The binder covers a surface of the PTS EIIA type-2 domain-containing protein from Spirochaetales where a helix runs beside several loops, exposing nonpolar side chains among charged and polar ones. Every structure and binding outcome described here was predicted by computation, and none was measured.

Target sequence: MINFETILKPSCAAVRVAAANKDEALEATVRLLASGGKVSDPAKLLEDIRAREKLSSTGIGEGVAVPHALCEAIPETVLAVLRLAEPVDFGAIDGSPVDLIFMMAGPRGETTLHLKLLSKLARLLHDEEFRKAARAAPDGDALARLLFERD

Starting minibinder, 66 residues: SNLISKLFIMKMAEIILEQLLLILGDQAALNEGYEIIKKVLRQMGVSEKDVEEVIQLMKEYVRAHQ

Co-folded model of the target and the binder:
């Protein structure tokens, strides 16, 4: 059984983060993820995140994106959660700009874990009440706790 | 709206499918993946007809890439 608390350090959740565009938003989220101490090569992670994002946008609608990568520079699956100060164009499937980003990265040996995690996130992010609560969170700690409570 | 919910589900299914393709060749992991996806779609309120259709399309896609 996978817990958000296992893969999300509260310090890897942030609100009101400034970014002028999608590229800056991805960079800010990689820096947030790397601040948790489990990313040995943040530049490689950003490269892998960008490579995946170029294949098709991970903007899933309702202002939410789930950028992700399997990256050999990361020894275990980790998650960062970020709310932008202002939404940015992400090429999302419904045309909405994105302000909520859930970035996940981990080693190739954990592909099944990534599938389980993405599936849990899909259920949670589809819930309008969850999205409203995430947008109302006053800080990163509150945002992380929201995920832990809804796990 | 129904359209926005369908778009959300389609995009999430696409993303989940790419993870399934990364485990191509491990049939037990693939089968577990399909069951997880069915459970998630049901919890999101997707009709049983649409759940089975999505799963069948995913299986056809995986077979085409083996």
């Amino acid at each position: 059984m996978i817990n958000f608390e296992t893969i999300l350090k509260p310090s890897c959740a942030a609100v009101r983060v400034a970014a002028a565009n999608k590229d800056e938003a991805l960079e800010a989220t990689v820096r947030l993820l790397a601040s948790g101490g489990k990313v040995s090569d943040p530049a490689k992670l950003l490269e892998d995140i960008r490579a995946r994002e170029k294949l098709s946008s991970t903007g899933i609608g309702e202002g939410v994106a789930v950028p992700h990568a399997l990256c050999e520079a990361i020894p275990e699956t980790v998650l960062a959660v970020l709310r932008l100060a202002e939404p940015v164009d992400f090429g999302a499937i419904d045309g909405s700009p994105v302000d909520l980003i859930f970035m996940m990265a981990g080693p190739r040996g954990e592909t099944t874990l990534h599938l389980k995690l993405l599936s849990k996130l899909a259920r949670l992010l589809h819930d309008e009440e969850f999205r409203k609560a995430a947008r109302a969170a006053p800080d990163g700690d509150a945002l992380a706790r929201l995920l832990f409570e809804r796990d | 709206s129904n359209l926005i919910s369908k778009l959300f589900i389609m995009k999430m299914a696409e993303i989940i499918l790419e993870q399934l393709l990364l485990i191509l060749g491990d049939q037990a992991a693939l089968n577990e993946g399909y069951e997880i996806i069915k459970k998630v779609l049901r919890q999101m309120g997707v009709s049983e007809k649409d759940v089975e259709e999505v799963i069948q399309l995913m299986k056809e896609y995986v077979r085409a890439h083996q």

The binder's first helix lay across target loop residues such as Ile60 and Ile93 and along the target helix spanning Thr111 to His126. Its second helix met that same target helix around Lys116, Ser119 and Arg123. Each variant below made one mutation in the working design, meaning the best binder up to that point, and was compared with it.

## Methionine at 23

Methionine in place of Ile23 was predicted to improve binding. Near the end of the first helix, isoleucine had touched only the target's Thr111, whereas methionine also reached Thr112 and Leu115. The longer, flexible side chain probably covered surface that the branched one could not. Met23 entered the working design.

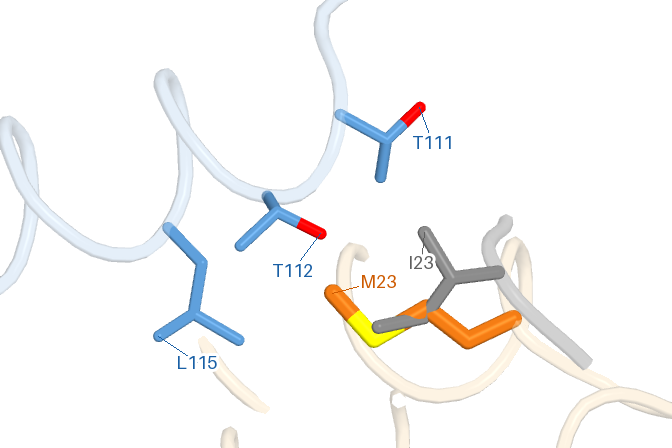
Methionine (orange) in place of Ile23 (gray), with target residues Thr111, Thr112 and Leu115 in blue. Dashes in these pictures mark polar contacts in a single prediction; the text goes by what most predictions agree on, which may be fewer bonds.

## Valine at 16

Valine in place of Ile16 left predicted binding about the same. This first-helix position kept its contact with the target's Leu115 but lost Ser119, suggesting that isoleucine's extra carbon had contributed little. The mutation was not kept.

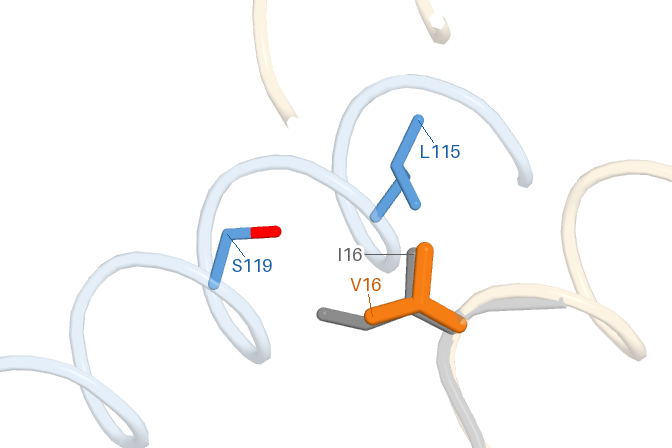
Valine in place of Ile16, beside target Leu115 and Ser119.

## Alanine at 19

With alanine in place of Gln19, predicted binding was weaker. Glutamine had rested against the target's Leu115 and Leu118 from the first helix. The variant could not be placed reliably on the target, so lost packing from the much shorter side chain is only a plausible explanation. Gln19 stayed.

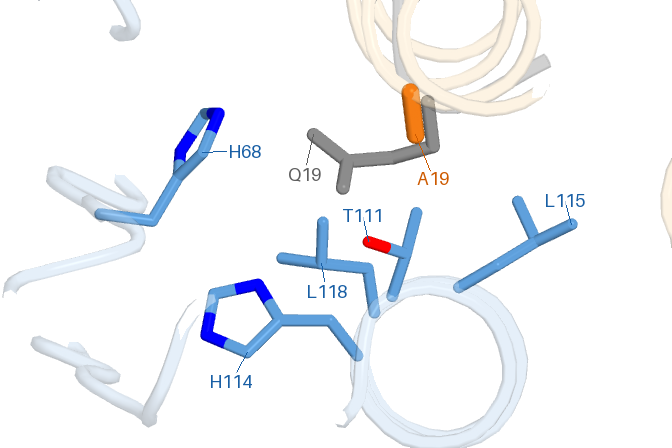
Alanine in place of Gln19, with target residues including Leu115 and Leu118.

## Isoleucine at 19

Isoleucine in place of Gln19 made no appreciable difference to predicted binding and was set aside. It preserved the packing on target Leu115 and Leu118, which may be why it fared better than alanine. Elsewhere, binder Glu14 lost its hydrogen bond to target Ser56, and binder Leu20 and Ile36 lost contact with target Leu115.

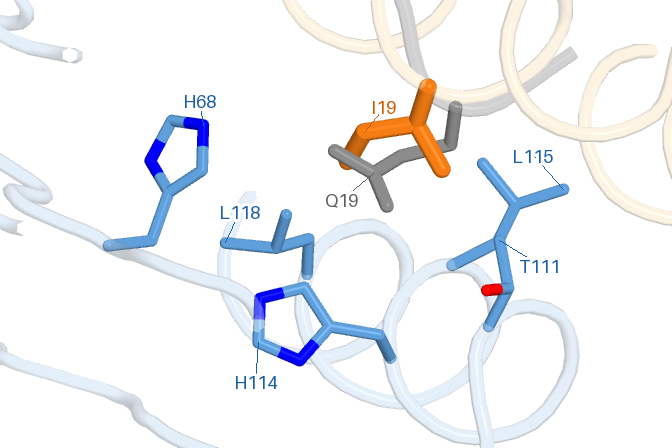
Isoleucine in place of Gln19, near target His114, Leu115 and Leu118.

## Lysine at 4

Lysine in place of Ile4 gave stronger predicted binding. Both side chains, at the start of the first helix, lay against the target's Glu62, so the contacts alone did not explain the gain. A positive charge plausibly suited the acidic surroundings of target Glu62 and Asp94. Lys4 was carried forward.

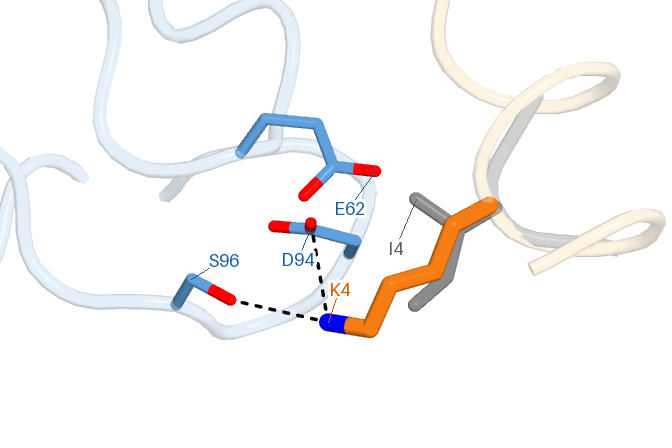
Lysine in place of Ile4, with target Glu62, Asp94 and Ser96.

## Phenylalanine at 16

Phenylalanine in place of Ile16 was predicted to improve binding greatly. The ring retained isoleucine's contacts with target Leu115 and Ser119 and added Leu118. It likely filled space against the target helix that both isoleucine and valine had left open, burying more nonpolar surface.

The surrounding interface shifted too. Binder Glu32, Ile37 and Val40 gained contacts with target Thr112, Leu115 and Arg123, respectively. Binder Ile15 and Leu20 no longer packed against target Thr58 and Leu115, and Glu32 gave up its salt bridge to target Lys116. Phe16 joined the working design.

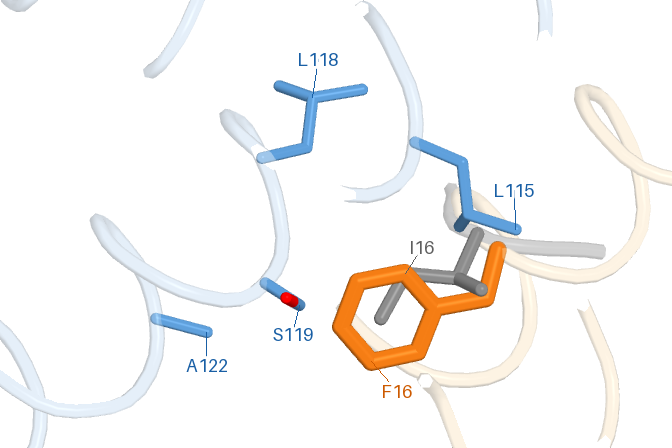
Phenylalanine in place of Ile16, with target Leu115, Leu118, Ser119 and Ala122.

## Tyrosine at 19

Tyrosine in place of Gln19 left predicted binding essentially unchanged. Beyond target Leu115 and Leu118, it reached His68, Leu70, Thr111 and His114, forming a hydrogen bond to the last. Binder Glu18 also gained a hydrogen bond to target His68. The richer contacts brought no evident benefit, perhaps because burying polar groups costs them their interactions with water. Glutamine was retained.

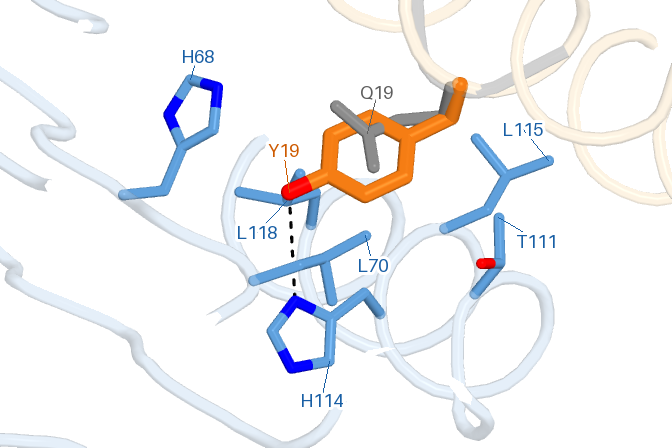
Tyrosine in place of Gln19, among target His68, Leu70, Thr111, His114, Leu115 and Leu118.

## Valine at 20

With valine in place of Leu20, predicted binding held steady. Either residue only grazed the target's Leu115 from the first helix, so there was probably little to lose. Binder Glu32 regained its salt bridge to target Lys116 without a net advantage, and Leu20 stayed.

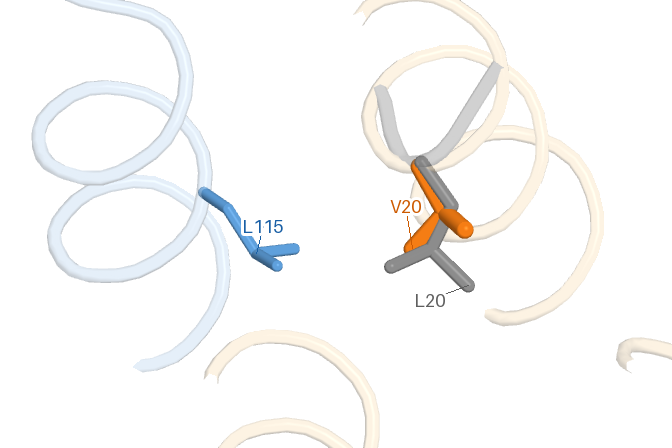
Valine in place of Leu20, beside target Leu115.

## Lysine at 22

Lysine in place of Leu22 had little effect on predicted binding. Leucine, late in the first helix, had leaned on the target's Thr111, while lysine merely brushed Thr111 and Leu70. That packing seemed dispensable, but the working design was left as it was.

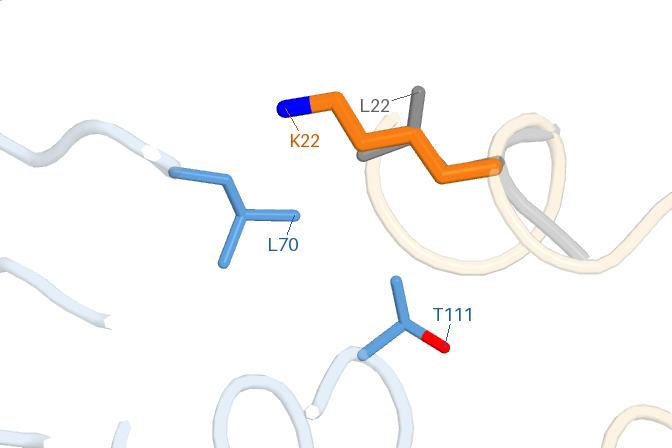
Lysine in place of Leu22, near target Leu70 and Thr111.

## Glutamate at 36

Glutamate in place of Ile36 was predicted to bind about equally well. This second-helix position still touched the target's Lys116 and now made a hydrogen bond to Ser119, while binder Glu32 recovered its salt bridge to Lys116. The polar gains may only have offset the loss of a nonpolar side chain. The mutation was not adopted.

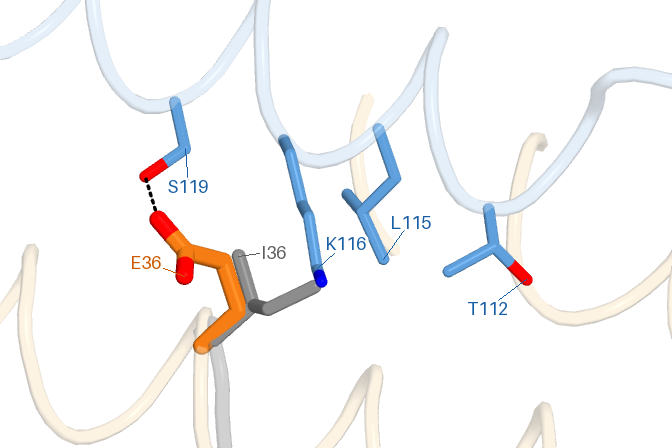
Glutamate in place of Ile36, with target residues including Lys116 and Ser119.

## Alanine at 24

Alanine in place of Leu24 neither strengthened nor weakened predicted binding noticeably. The position lay in the loop after the binder's first helix, and neither side chain made consistent contact with the target, which fits the neutral result. Leucine remained.

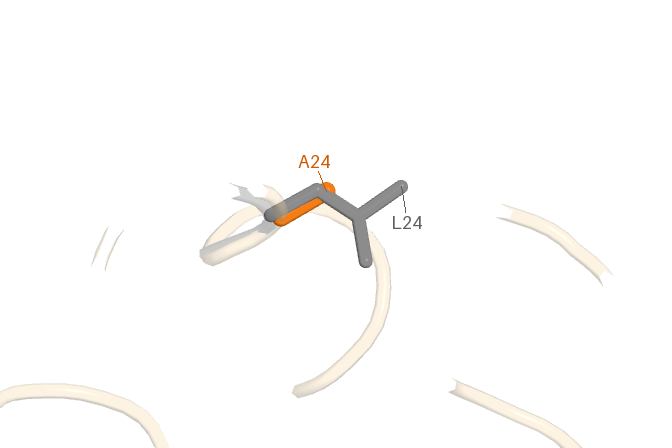
Alanine in place of Leu24, with no target residue near enough to show.

## Tryptophan at 15

Tryptophan in place of Ile15 was predicted to impair binding severely. Isoleucine, midway along the first helix, had touched the target's His68, and tryptophan added Thr58, Ile60 and Val66. However, binder Met12, Phe16 and Met44 lost their respective contacts with target Ile60, Leu118 and Ala122.

The bulky ring probably displaced its neighbors from their nonpolar partners. Gains elsewhere, including a salt bridge from binder Lys4 to target Glu62, did not compensate, and the variant was dropped.

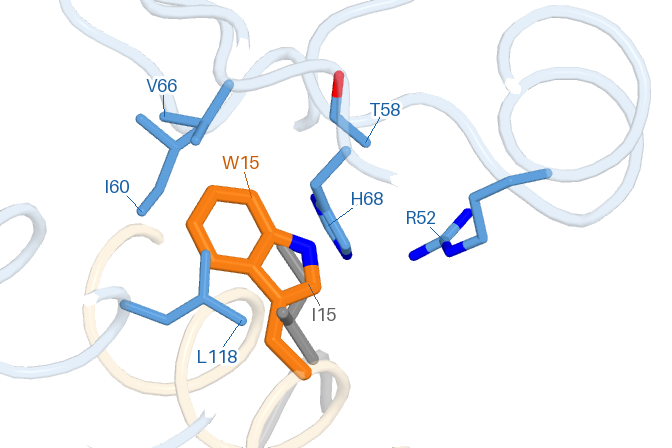
Tryptophan in place of Ile15, with target residues including Thr58, Ile60, Val66 and His68.

## Leucine at 29

Leucine in place of Ala29 produced no real change in predicted binding. Alanine had skimmed the target's Thr112 from the second helix, and leucine made only glancing contact with Thr111 and Thr112. The position appeared too peripheral for the added bulk to matter, and alanine was kept.

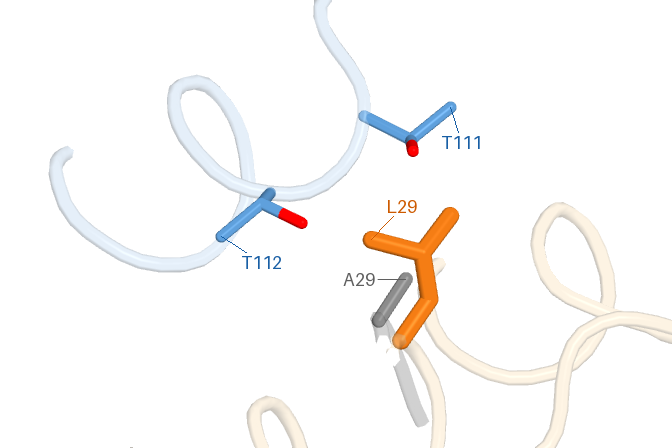
Leucine in place of Ala29, near target Thr111 and Thr112.

## Leucine at 19

With leucine in place of Gln19, predicted binding was comparable to that of the working design. Leucine kept target Leu115 and traded Leu118 for Thr111. Together with the earlier variants here, this suggested that the position needed more bulk than alanine but accepted varied chemistry. Gln19 again stayed.

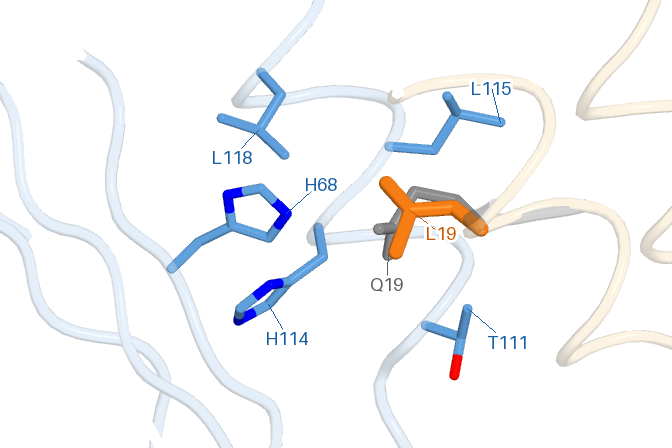
Leucine in place of Gln19, with target residues including Thr111, Leu115 and Leu118.

## Histidine at 8

Histidine in place of Phe8 weakened predicted binding. Early in the first helix, phenylalanine had nestled against target Ile60, Ala122, Leu125 and His126. Histidine kept most of that packing, but met Ala122 through a hydrogen bond to its backbone instead. A smaller, more polar ring probably suited this largely nonpolar patch less well, despite new salt bridges elsewhere. Phe8 was retained.

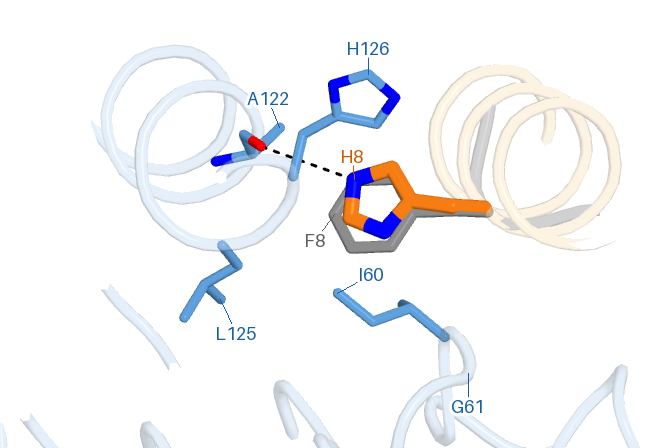
Histidine in place of Phe8, with target Ile60, Gly61, Ala122, Leu125 and His126.

## Methionine at 7

Methionine in place of Leu7 left predicted binding where it was. Both side chains extended from the first helix onto the target's loop residues Ile93 and Asp94. Their similar size and nonpolar character apparently made them interchangeable, and Leu7 stayed.

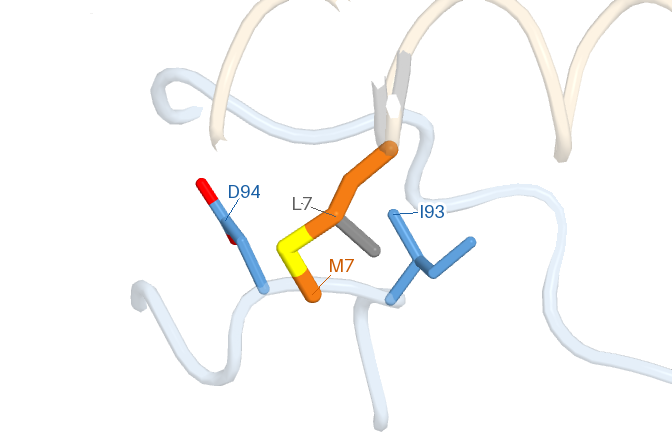
Methionine in place of Leu7, beside target Ile93 and Asp94.

## Aspartate at 18

Aspartate in place of Glu18 was neutral for predicted binding. The shorter acid still formed the salt bridge from the first helix to the target's Arg52, whose long, flexible side chain could presumably take up the difference. The working design kept glutamate.

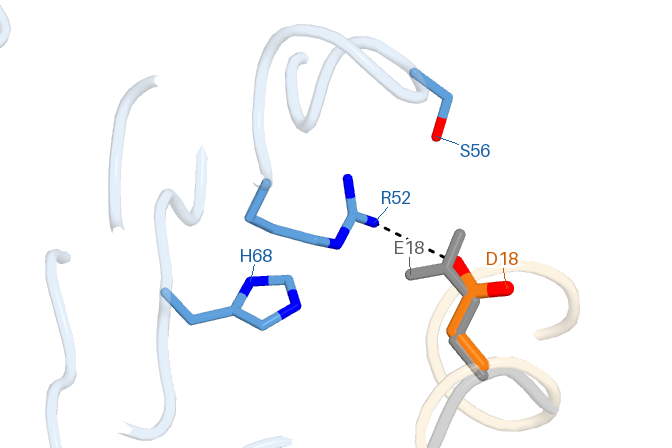
Aspartate in place of Glu18, with target Arg52, Ser56 and His68.

## Phenylalanine at 36

Phenylalanine in place of Ile36 was predicted to impair binding. The ring extended beyond target Lys116 to Ser119 and Lys120, but binder Glu32 lost contact with target Thr112, as did binder Val40 with target Arg123. Since glutamate had been tolerated here, a rigid aromatic group may have fitted this polar surface poorly and shifted the second helix. The mutation was discarded.

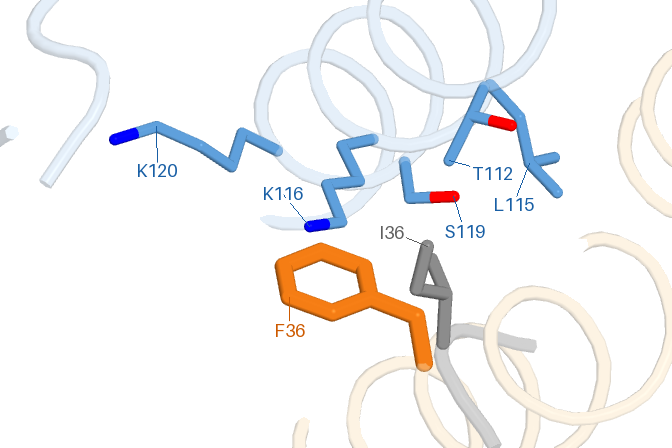
Phenylalanine in place of Ile36, with target residues including Lys116, Ser119 and Lys120.

## What the target wants from a binder

The best design overall combined lysine in place of Ile4, phenylalanine in place of Ile16 and methionine in place of Ile23. Its predicted binding was far stronger than that of the starting design, and its interface was modelled with confidence.

Final sequence: SNLKSKLFIMKMAEIFLEQLLLMLGDQAALNEGYEIIKKVLRQMGVSEKDVEEVIQLMKEYVRAHQ

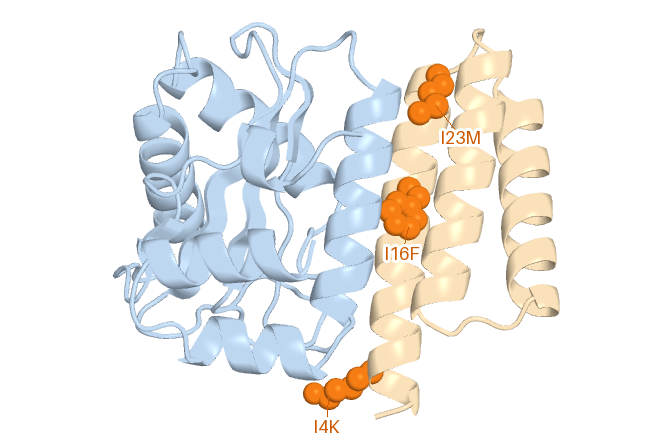
The final complex, with the target pale blue, the binder pale orange and the binder's Lys4, Phe16 and Met23 side chains as orange spheres.

The predictions favored a nonpolar core on the binder's first helix. Phenylalanine at 16, against target Leu115, Leu118 and Ser119, gave the largest gain, and phenylalanine at 8 suited the patch around target Ile60 and Leu125. Toward the ends of that helix, they favored a long, flexible nonpolar residue at 23 and a positive charge at 4, where lysine formed a salt bridge with target Asp94 in the final model.

Binder position 19 accepted several medium or large side chains, and either acid at 18 paired with target Arg52. Positions 7, 20, 22, 24 and 29 were indifferent to the single mutation tried at each.

The predictions argued against alanine at 19, a polar ring at 8, and bulky aromatics at 15 or 36, where isoleucine served better. Added contacts alone were a poor guide: the models favored extra bulk where it reached the leucines of the target helix from positions 16 and 23, and disfavored it where it appeared to push neighboring core residues off the target.